Mutating a minibinder against a peptidase C51 domain-containing protein

Target sequence: MPPANRPTPAASSRDAEIVIKACELHWEEHQGNCSGFVKAVAAELGVGLSGQANDIVKSISENWWPIDSGTEARNWAEAGYLVVAGLEAQPNGHVVVVVPGPLANGKYPTAYWGRLGSSGKKNTTLNYSWNSTARDNVVYCGTLVLKK

Starting binder sequence: QLSPLEFARLFEERLREEHGLTHRQINRFMREAHRRGIDDEEAAEAFFEEFVAAVRDGGDDDDDDDQ

Modelled complex:
Amino acid sequence: MPPANRPTPAASSRDAEIVIKACELHWEEHQGNCSGFVKAVAAELGVGLSGQANDIVKSISENWWPIDSGTEARNWAEAGYLVVAGLEAQPNGHVVVVVPGPLANGKYPTAYWGRLGSSGKKNTTLNYSWNSTARDNVVYCGTLVLKK
Amino acid sequence: QLSPLEFARLFEERLREEHGLTHRQINRFMREAHRRGIDDEEAAEAFFEEFVAAVRDGGDDDDDDDQ
Repeated sequence: MPPANRPTPAASSRDAEIVIKACELHWEEHQGNCSGFVKAVAAELGVGLSGQANDIVKSISENWWPIDSGTEARNWAEAGYLVVAGLEAQPNGHVVVVVPGPLANGKYPTAYWGRLGSSGKKNTTLNYSWNSTARDNVVYCGTLVLKK
Repeated sequence: QLSPLEFARLFEERLREEHGLTHRQINRFMREAHRRGIDDEEAAEAFFEEFVAAVRDGGDDDDDDDQ
């Protein structure tokens, strides 16, 4: 079991801990697959997502709540909502789960992700997930956690 | 004045538990409130009552869009 008293961000809700635990539970198995990771986390929380990363970005952009910035994405994650950040790309897009934690450069929130052909990252600011020309185009969307 | 997040927190339990809305309906509520720019509690309550009443009456929501 993980230590009971881990160093965590300064503020997180009880519901935010549920999202973090879902990320921890599914990361090892899905660390090589960004859409697979996000789908597994969402499913753990009662939220259905389908397809690959580009499909997920389209779906959440159309159906989930829009979040205007990485700063606000962190606020939503701290409040216990499921927050997914993503960007469409060819041949493959990318998606991550935003969690409470520091902002890099005041803009880029902490996230968990898998990565195709590699190992993703845990609990790491998402400026490591996209390059400098892409990361400011990332979209953020949120929704309710349906299973606690 | 309510931020979108404060708005969501104000209505979360009522949307999910007290009125039995589906996940799609909850998302639609939140997206429409955002589109209308609803940012104060009195307006939020009025819109919430409007929305729940429309869903209860089987009005012009997803019932006729089984596409």

All structures and binding outcomes described here are computational predictions, not measurements.

1. E12H leaves predicted binding essentially unchanged. In the starting design, Glu12 on the binder's first helix hydrogen-bonds to target Tyr81, rests against Tyr81 and Leu144, and sits near the like-charged Asp15. Histidine removes that negative charge while keeping the hydrogen bond and the Leu144 contact, which suggests that these interactions matter more than the charge. The starting design remains the parent.

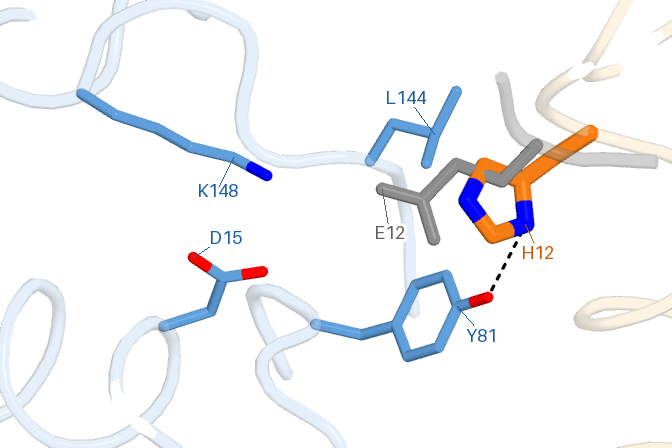
E12H beside target Asp15, Tyr81, Leu144 and Lys148, with the old side chain gray, the new one orange and target residues blue. Throughout, dashed lines are the polar contacts of just the one model drawn; the text follows the consensus of the predictions, so the two can differ.

2. With A8Y+H23I+M30V, predicted affinity falls sharply. In the parent, Ala8 lies against target Trp76 and Tyr81. On the second helix, His23 hydrogen-bonds to target Thr143, and Met30 leans on target Trp65. The mutant cannot be placed reliably on the target. Crowding by tyrosine and the inability of the isoleucine side chain to hydrogen-bond are plausible causes, but the mutations cannot be judged separately.

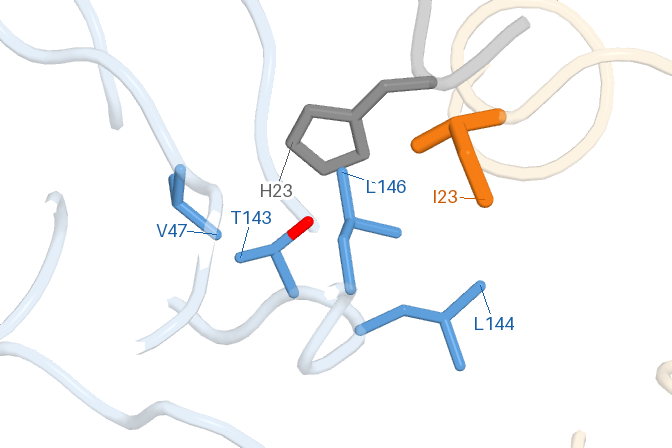
H23I with target Val47, Thr143, Leu144 and Leu146.

3. L5Y+N27Q+R31Y also greatly reduces predicted binding. The parent's Leu5 nestles among target Asn75, Trp76, Ala79 and Tyr81, its Asn27 hydrogen-bonds to target Trp65 and Thr143, and its Arg31 reaches the target backbone. With contacts on both helices altered together, no dependable binding mode emerges, and any of the changes could be responsible.

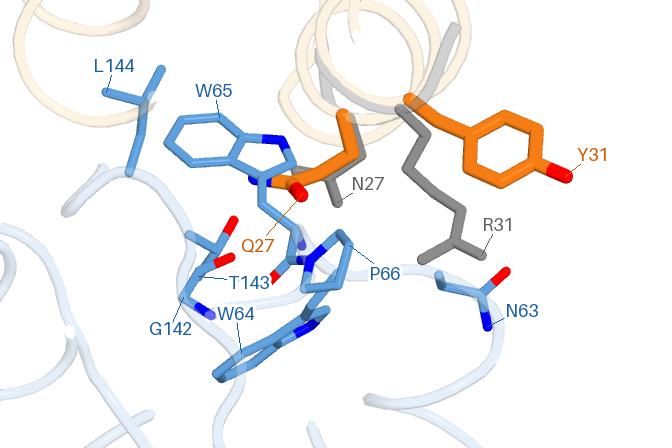
R31Y and N27Q, superposed on the parent's pose, with target Asn63 to Pro66 and Gly142 to Leu144.

4. R31E alone causes a large fall in predicted affinity. Binder Arg31 hydrogen-bonds to the backbone of target Ser61, Glu62 and Trp64, where a short helix ends, and lies along Glu62 to Trp65. The mutant's placement is uncertain, but the chemistry suggests a reason: backbone carbonyls at a helix end suit a positively charged hydrogen-bond donor, and glutamate is a negatively charged acceptor.

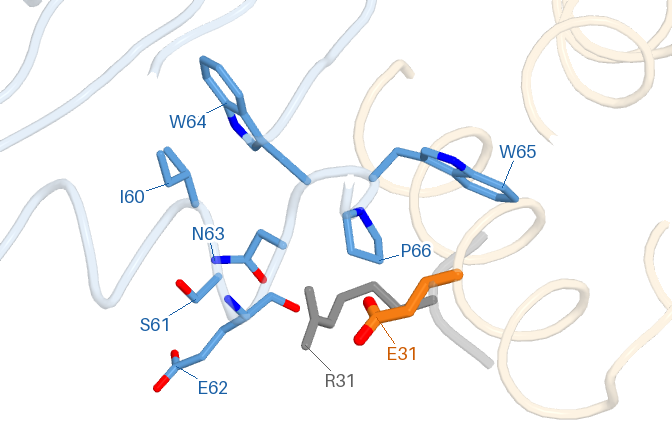
R31E alongside the target segment from Ile60 to Pro66.

5. Predicted binding is reduced by E12R. The arginine forms a salt bridge with target Asp15 and still touches Leu144, but gives up the hydrogen bond to Tyr81. Binder Leu5 and Arg9 also lose their packing against Tyr81, and Asn27 its hydrogen bond to target Trp65. New contacts with target Trp76 and Asp68 apparently do not compensate. As with histidine here, the result seems to follow the hold on Tyr81.

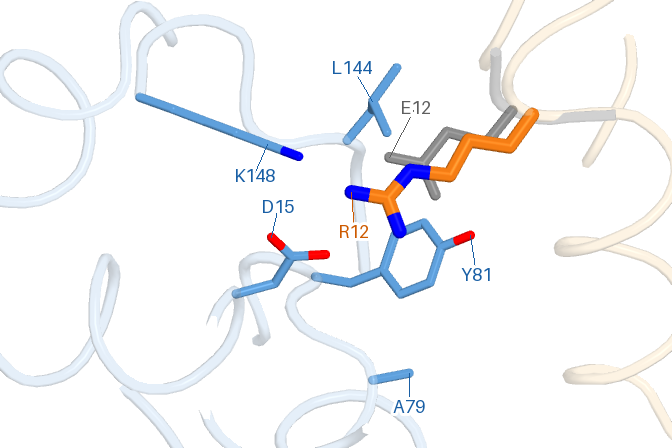
E12R with target Asp15, Ala79, Tyr81, Leu144 and Lys148.

6. R16Y improves predicted binding, and this design becomes the parent. Arg16, on the first helix, hydrogen-bonds to the backbone of target Val145 but lies close to the positive Lys148. Tyr16 has no lasting partner in this model. The binder shifts, weakening the contact of its Arg9 with target Tyr81 and losing the hydrogen bond from its Asn27 to target Trp65. Relief of charge repulsion may contribute, though the contacts alone do not explain the gain.

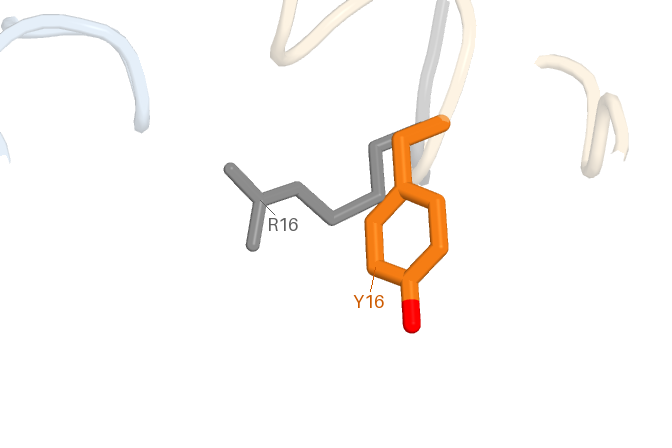
R16Y, with the old binder superposed on the new pose and no target residue near enough to draw.

7. H23Q sends predicted affinity down steeply. Binder His23 fits against target Val47, Thr143 and Leu146 and hydrogen-bonds to Thr143. Glutamine retains the Leu146 contact but bonds to the backbone of Leu144 instead. The binder moves, and its Glu12 and Arg31 lose packing with target Leu144 and Trp65, respectively. In this parent, the Thr143 hydrogen bond probably helps seat the binder.

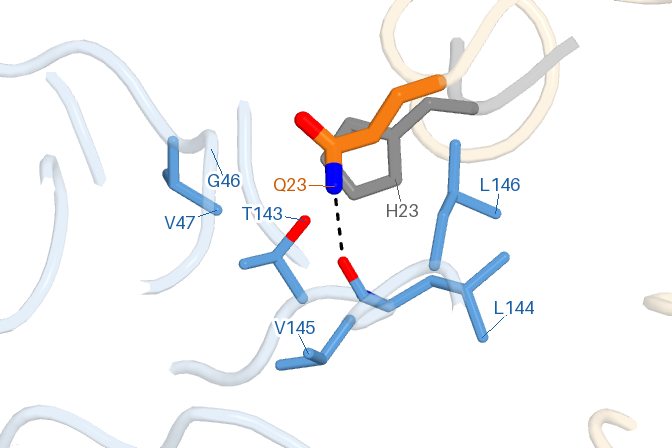
H23Q with target Gly46, Val47 and Thr143 to Leu146.

8. R9L+E17F+H23Q reduces predicted binding, though less than H23Q alone. Gln23 again bonds to the backbone of target Leu144 in place of Thr143. On the first helix, Leu9 settles against target Tyr81, which arginine only grazed, and Phe17 reaches target Pro9, where glutamate had no steady partner. Binder Asn27 regains its bond to Trp65, while Leu5 and Arg31 lose some packing. Either new hydrophobic side chain may soften the loss.

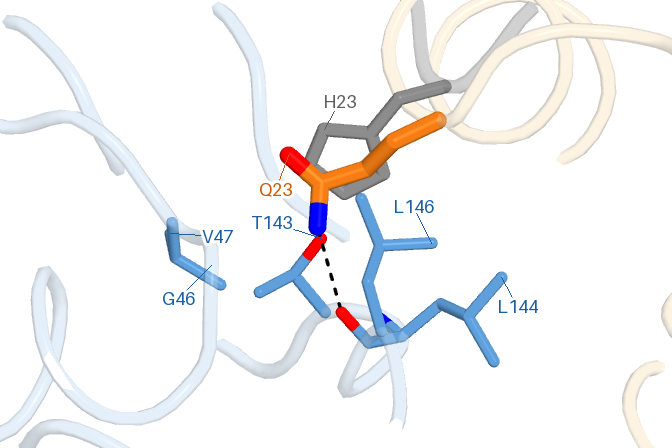
H23Q with target Gly46, Val47, Thr143, Leu144 and Leu146.

9. For E12P+R31Y+E42F, predicted affinity falls a long way, and the complex is too uncertain to interpret. In the parent, Glu12 forms a salt bridge with target Arg14 as well as its hydrogen bond to Tyr81. Proline can supply neither and may distort the helix, while tyrosine is unlikely to reproduce Arg31's grip on the target backbone. Glu42, on the third helix, has no stable target contact to lose. The individual contributions remain unresolved.

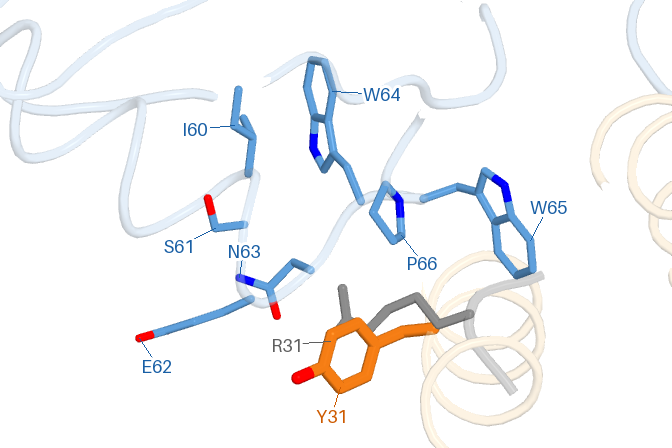
R31Y beside target Ile60 to Pro66.

10. L5F+A8V+E13R strongly reduces predicted binding and leaves the binder without a well-defined position. The parent's Leu5 and Ala8 both lie against target Trp76, and its Glu13 touches target Ala10. Enlarging both hydrophobic residues may overfill a close fit around the tryptophan, although the charge reversal at position 13 could also contribute.

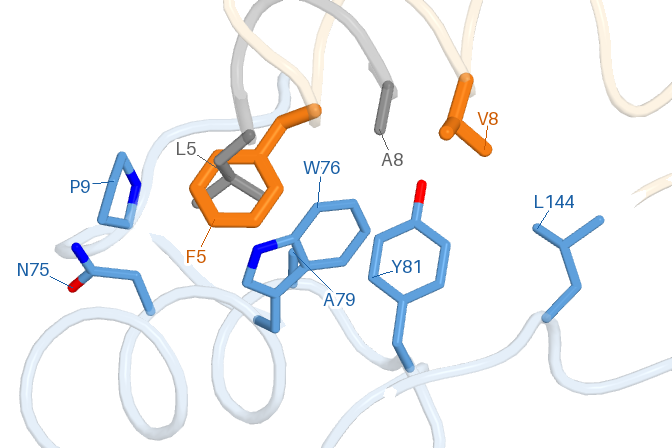
L5F and A8V with target Pro9, Asn75, Trp76, Ala79, Tyr81 and Leu144.

11. Predicted affinity is far lower with R9T+H23M+E42Q. Binder Thr9, like the arginine before it, only skims the target, and position 42 stays out of the interface. Met23 keeps contact with target Leu146 but loses Val47 and Thr143, and the binder shifts. The resemblance to H23Q suggests that hydrophobic contact cannot replace the Thr143 hydrogen bond, though methionine is not tested alone.

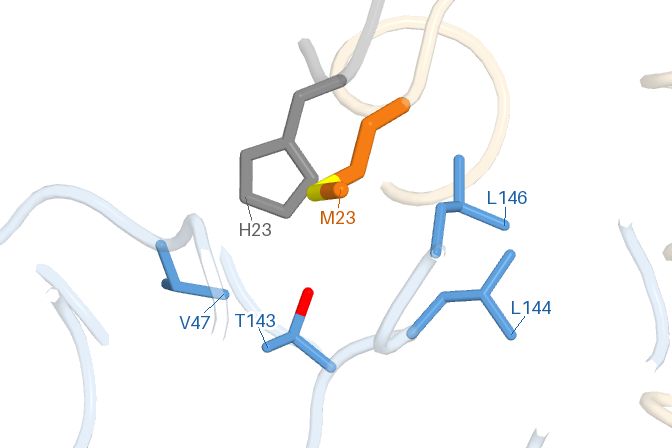
H23M with target Val47, Thr143, Leu144 and Leu146.

12. P4I reduces predicted binding. Pro4, at the start of the binder's first helix, just brushes target Trp76. Isoleucine makes no persistent contact, although binder Arg9 now rests on target Ala79. These small differences do not explain the loss; proline may simply suit the first turn of the helix better.

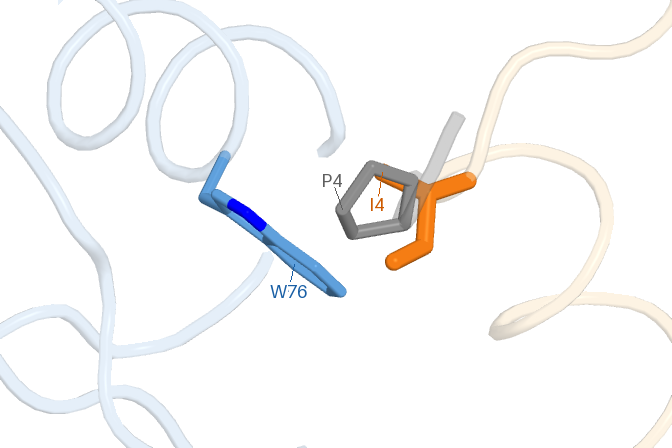
P4I near target Trp76.

13. With E13P+E17F+H23Q, predicted affinity rises, and all three mutations join R16Y in the new parent. Pro13 gives up glutamate's contact with target Ala10, while Phe17 gains a place along target Pro7, Thr8 and Pro9, where proline rings offer a good surface for an aromatic side chain. The binder shifts and its Arg31 loses packing with Trp65, but Gln23 now preserves the hydrogen bond to target Thr143 and lies against Leu144 and Leu146. Design 8 also carries Phe17 and Gln23, so the difference comes from adding Pro13, keeping Arg9, or both, perhaps through a pose that lets glutamine reach Thr143.

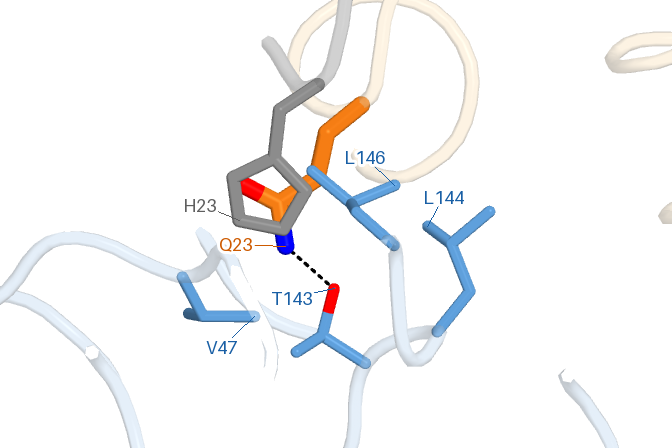
H23Q with target Val47, Thr143, Leu144 and Leu146.

14. A44L greatly reduces predicted binding. Neither alanine nor leucine at this third-helix position makes a sustained contact with the target, so the interface offers no explanation. The larger side chain might disturb the packing of the binder's own helices.

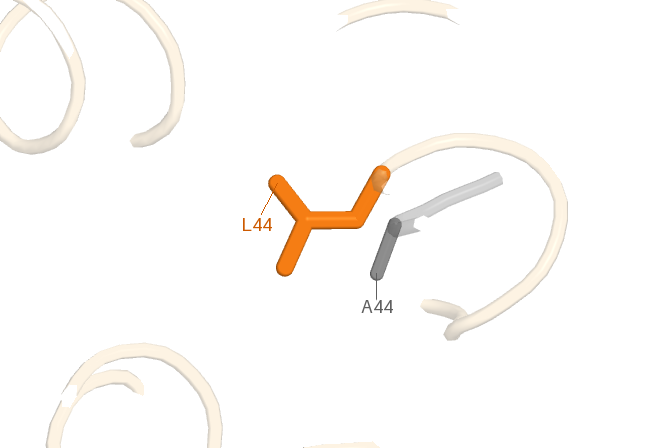
A44L, with no target residue close enough to draw.

15. Predicted affinity falls with R9L. Binder Arg9 only lightly touches target Ala79 and Tyr81, whereas leucine sits against Tyr81, and binder Pro13 gains a contact with target Ala10. The added contacts do not account for the loss, but the result suggests that Leu9 may also be a liability in design 8.

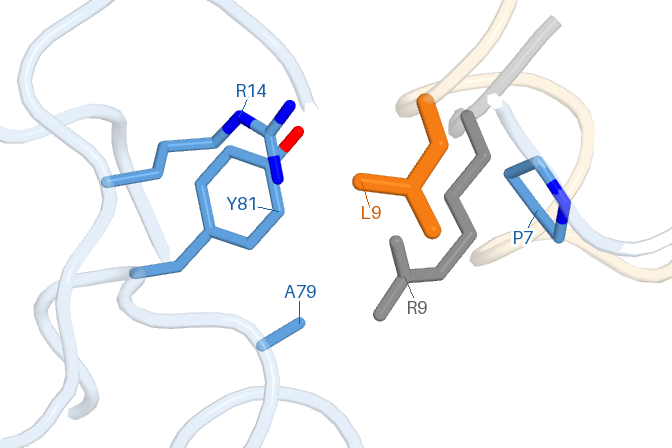
R9L with target Pro7, Arg14, Ala79 and Tyr81.

16. E12A+Y16V+A44L brings a large drop in predicted affinity, with no trustworthy model of the complex. The parent's Glu12 pairs with target Arg14, hydrogen-bonds to Tyr81 and touches Trp65 and Leu144, and its Tyr16 now lies against target Arg6, Leu144 and Leu146. Shorter side chains would probably forfeit much of this. However, A44L is very damaging alone, so the cost of the other mutations is unknown.

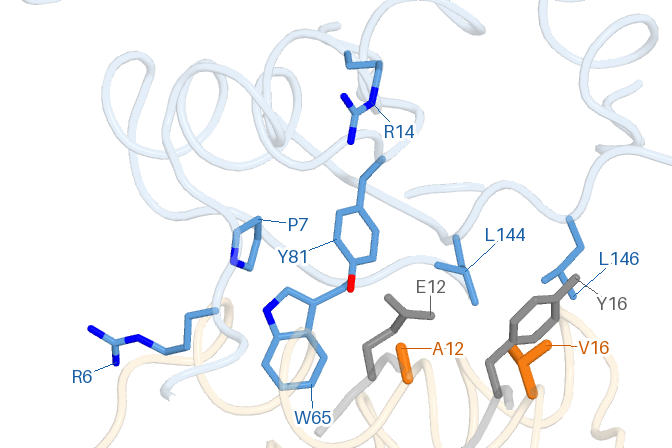
E12A and Y16V with target Arg6, Pro7, Arg14, Trp65, Tyr81, Leu144 and Leu146.

The best overall is design 13, which carries E13P+R16Y+E17F+H23Q. Its predicted binding is greatly improved over the start, and its interface is modelled with confidence.

Final binder sequence: QLSPLEFARLFEPRLYFEHGLTQRQINRFMREAHRRGIDDEEAAEAFFEEFVAAVRDGGDDDDDDDQ

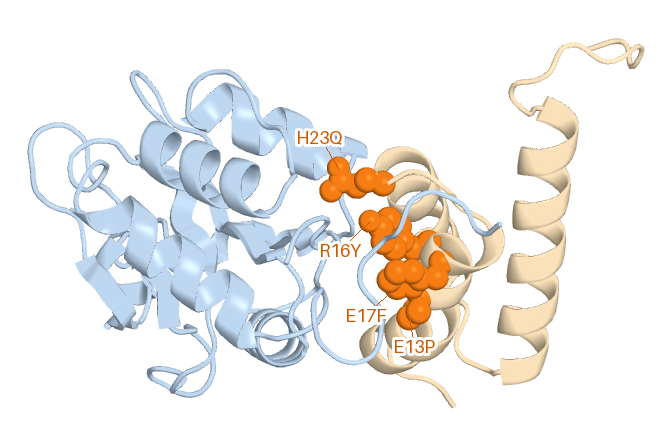
The final complex, with the target pale blue, the binder pale orange and the side chains changed by E13P+R16Y+E17F+H23Q as orange spheres.

The predictions favor a binder that covers the target's Trp65, Trp76, Tyr81, Leu144 and Leu146 with two helices and secures them with well-placed hydrogen bonds. On the first helix, this means Leu5 and a small Ala8 against Trp76, and a residue at position 12 that hydrogen-bonds to Tyr81, as glutamate and histidine do. Tyrosine is preferred to arginine at 16. Phe17 extends the interface to target Pro7 through Pro9, although the improvement is seen only together with Pro13 and Gln23.

On the second helix, the predictions favor arginine at 31 to bond with the target backbone around Ser61 to Trp64, and a polar side chain at 23 that reaches Thr143: histidine, or glutamine when the pose allows. The best design also keeps Ile26 against target Leu144, Asn27 bonded to Trp65 and Thr143, Met30 on Trp65, and His34 beside Pro66 and Asp68.

The single mutations to avoid, by these predictions, are R31E, E12R, R9L, P4I, A44L and unaccompanied H23Q. Bulkier residues at 5 and 8, hydrophobic residues at 23 and tyrosine at 31 also look unfavorable, though they appear only in combinations. A new salt bridge or hydrophobic contact need not raise predicted affinity, especially when it comes at the expense of the hydrogen bonds to target Tyr81 or Thr143.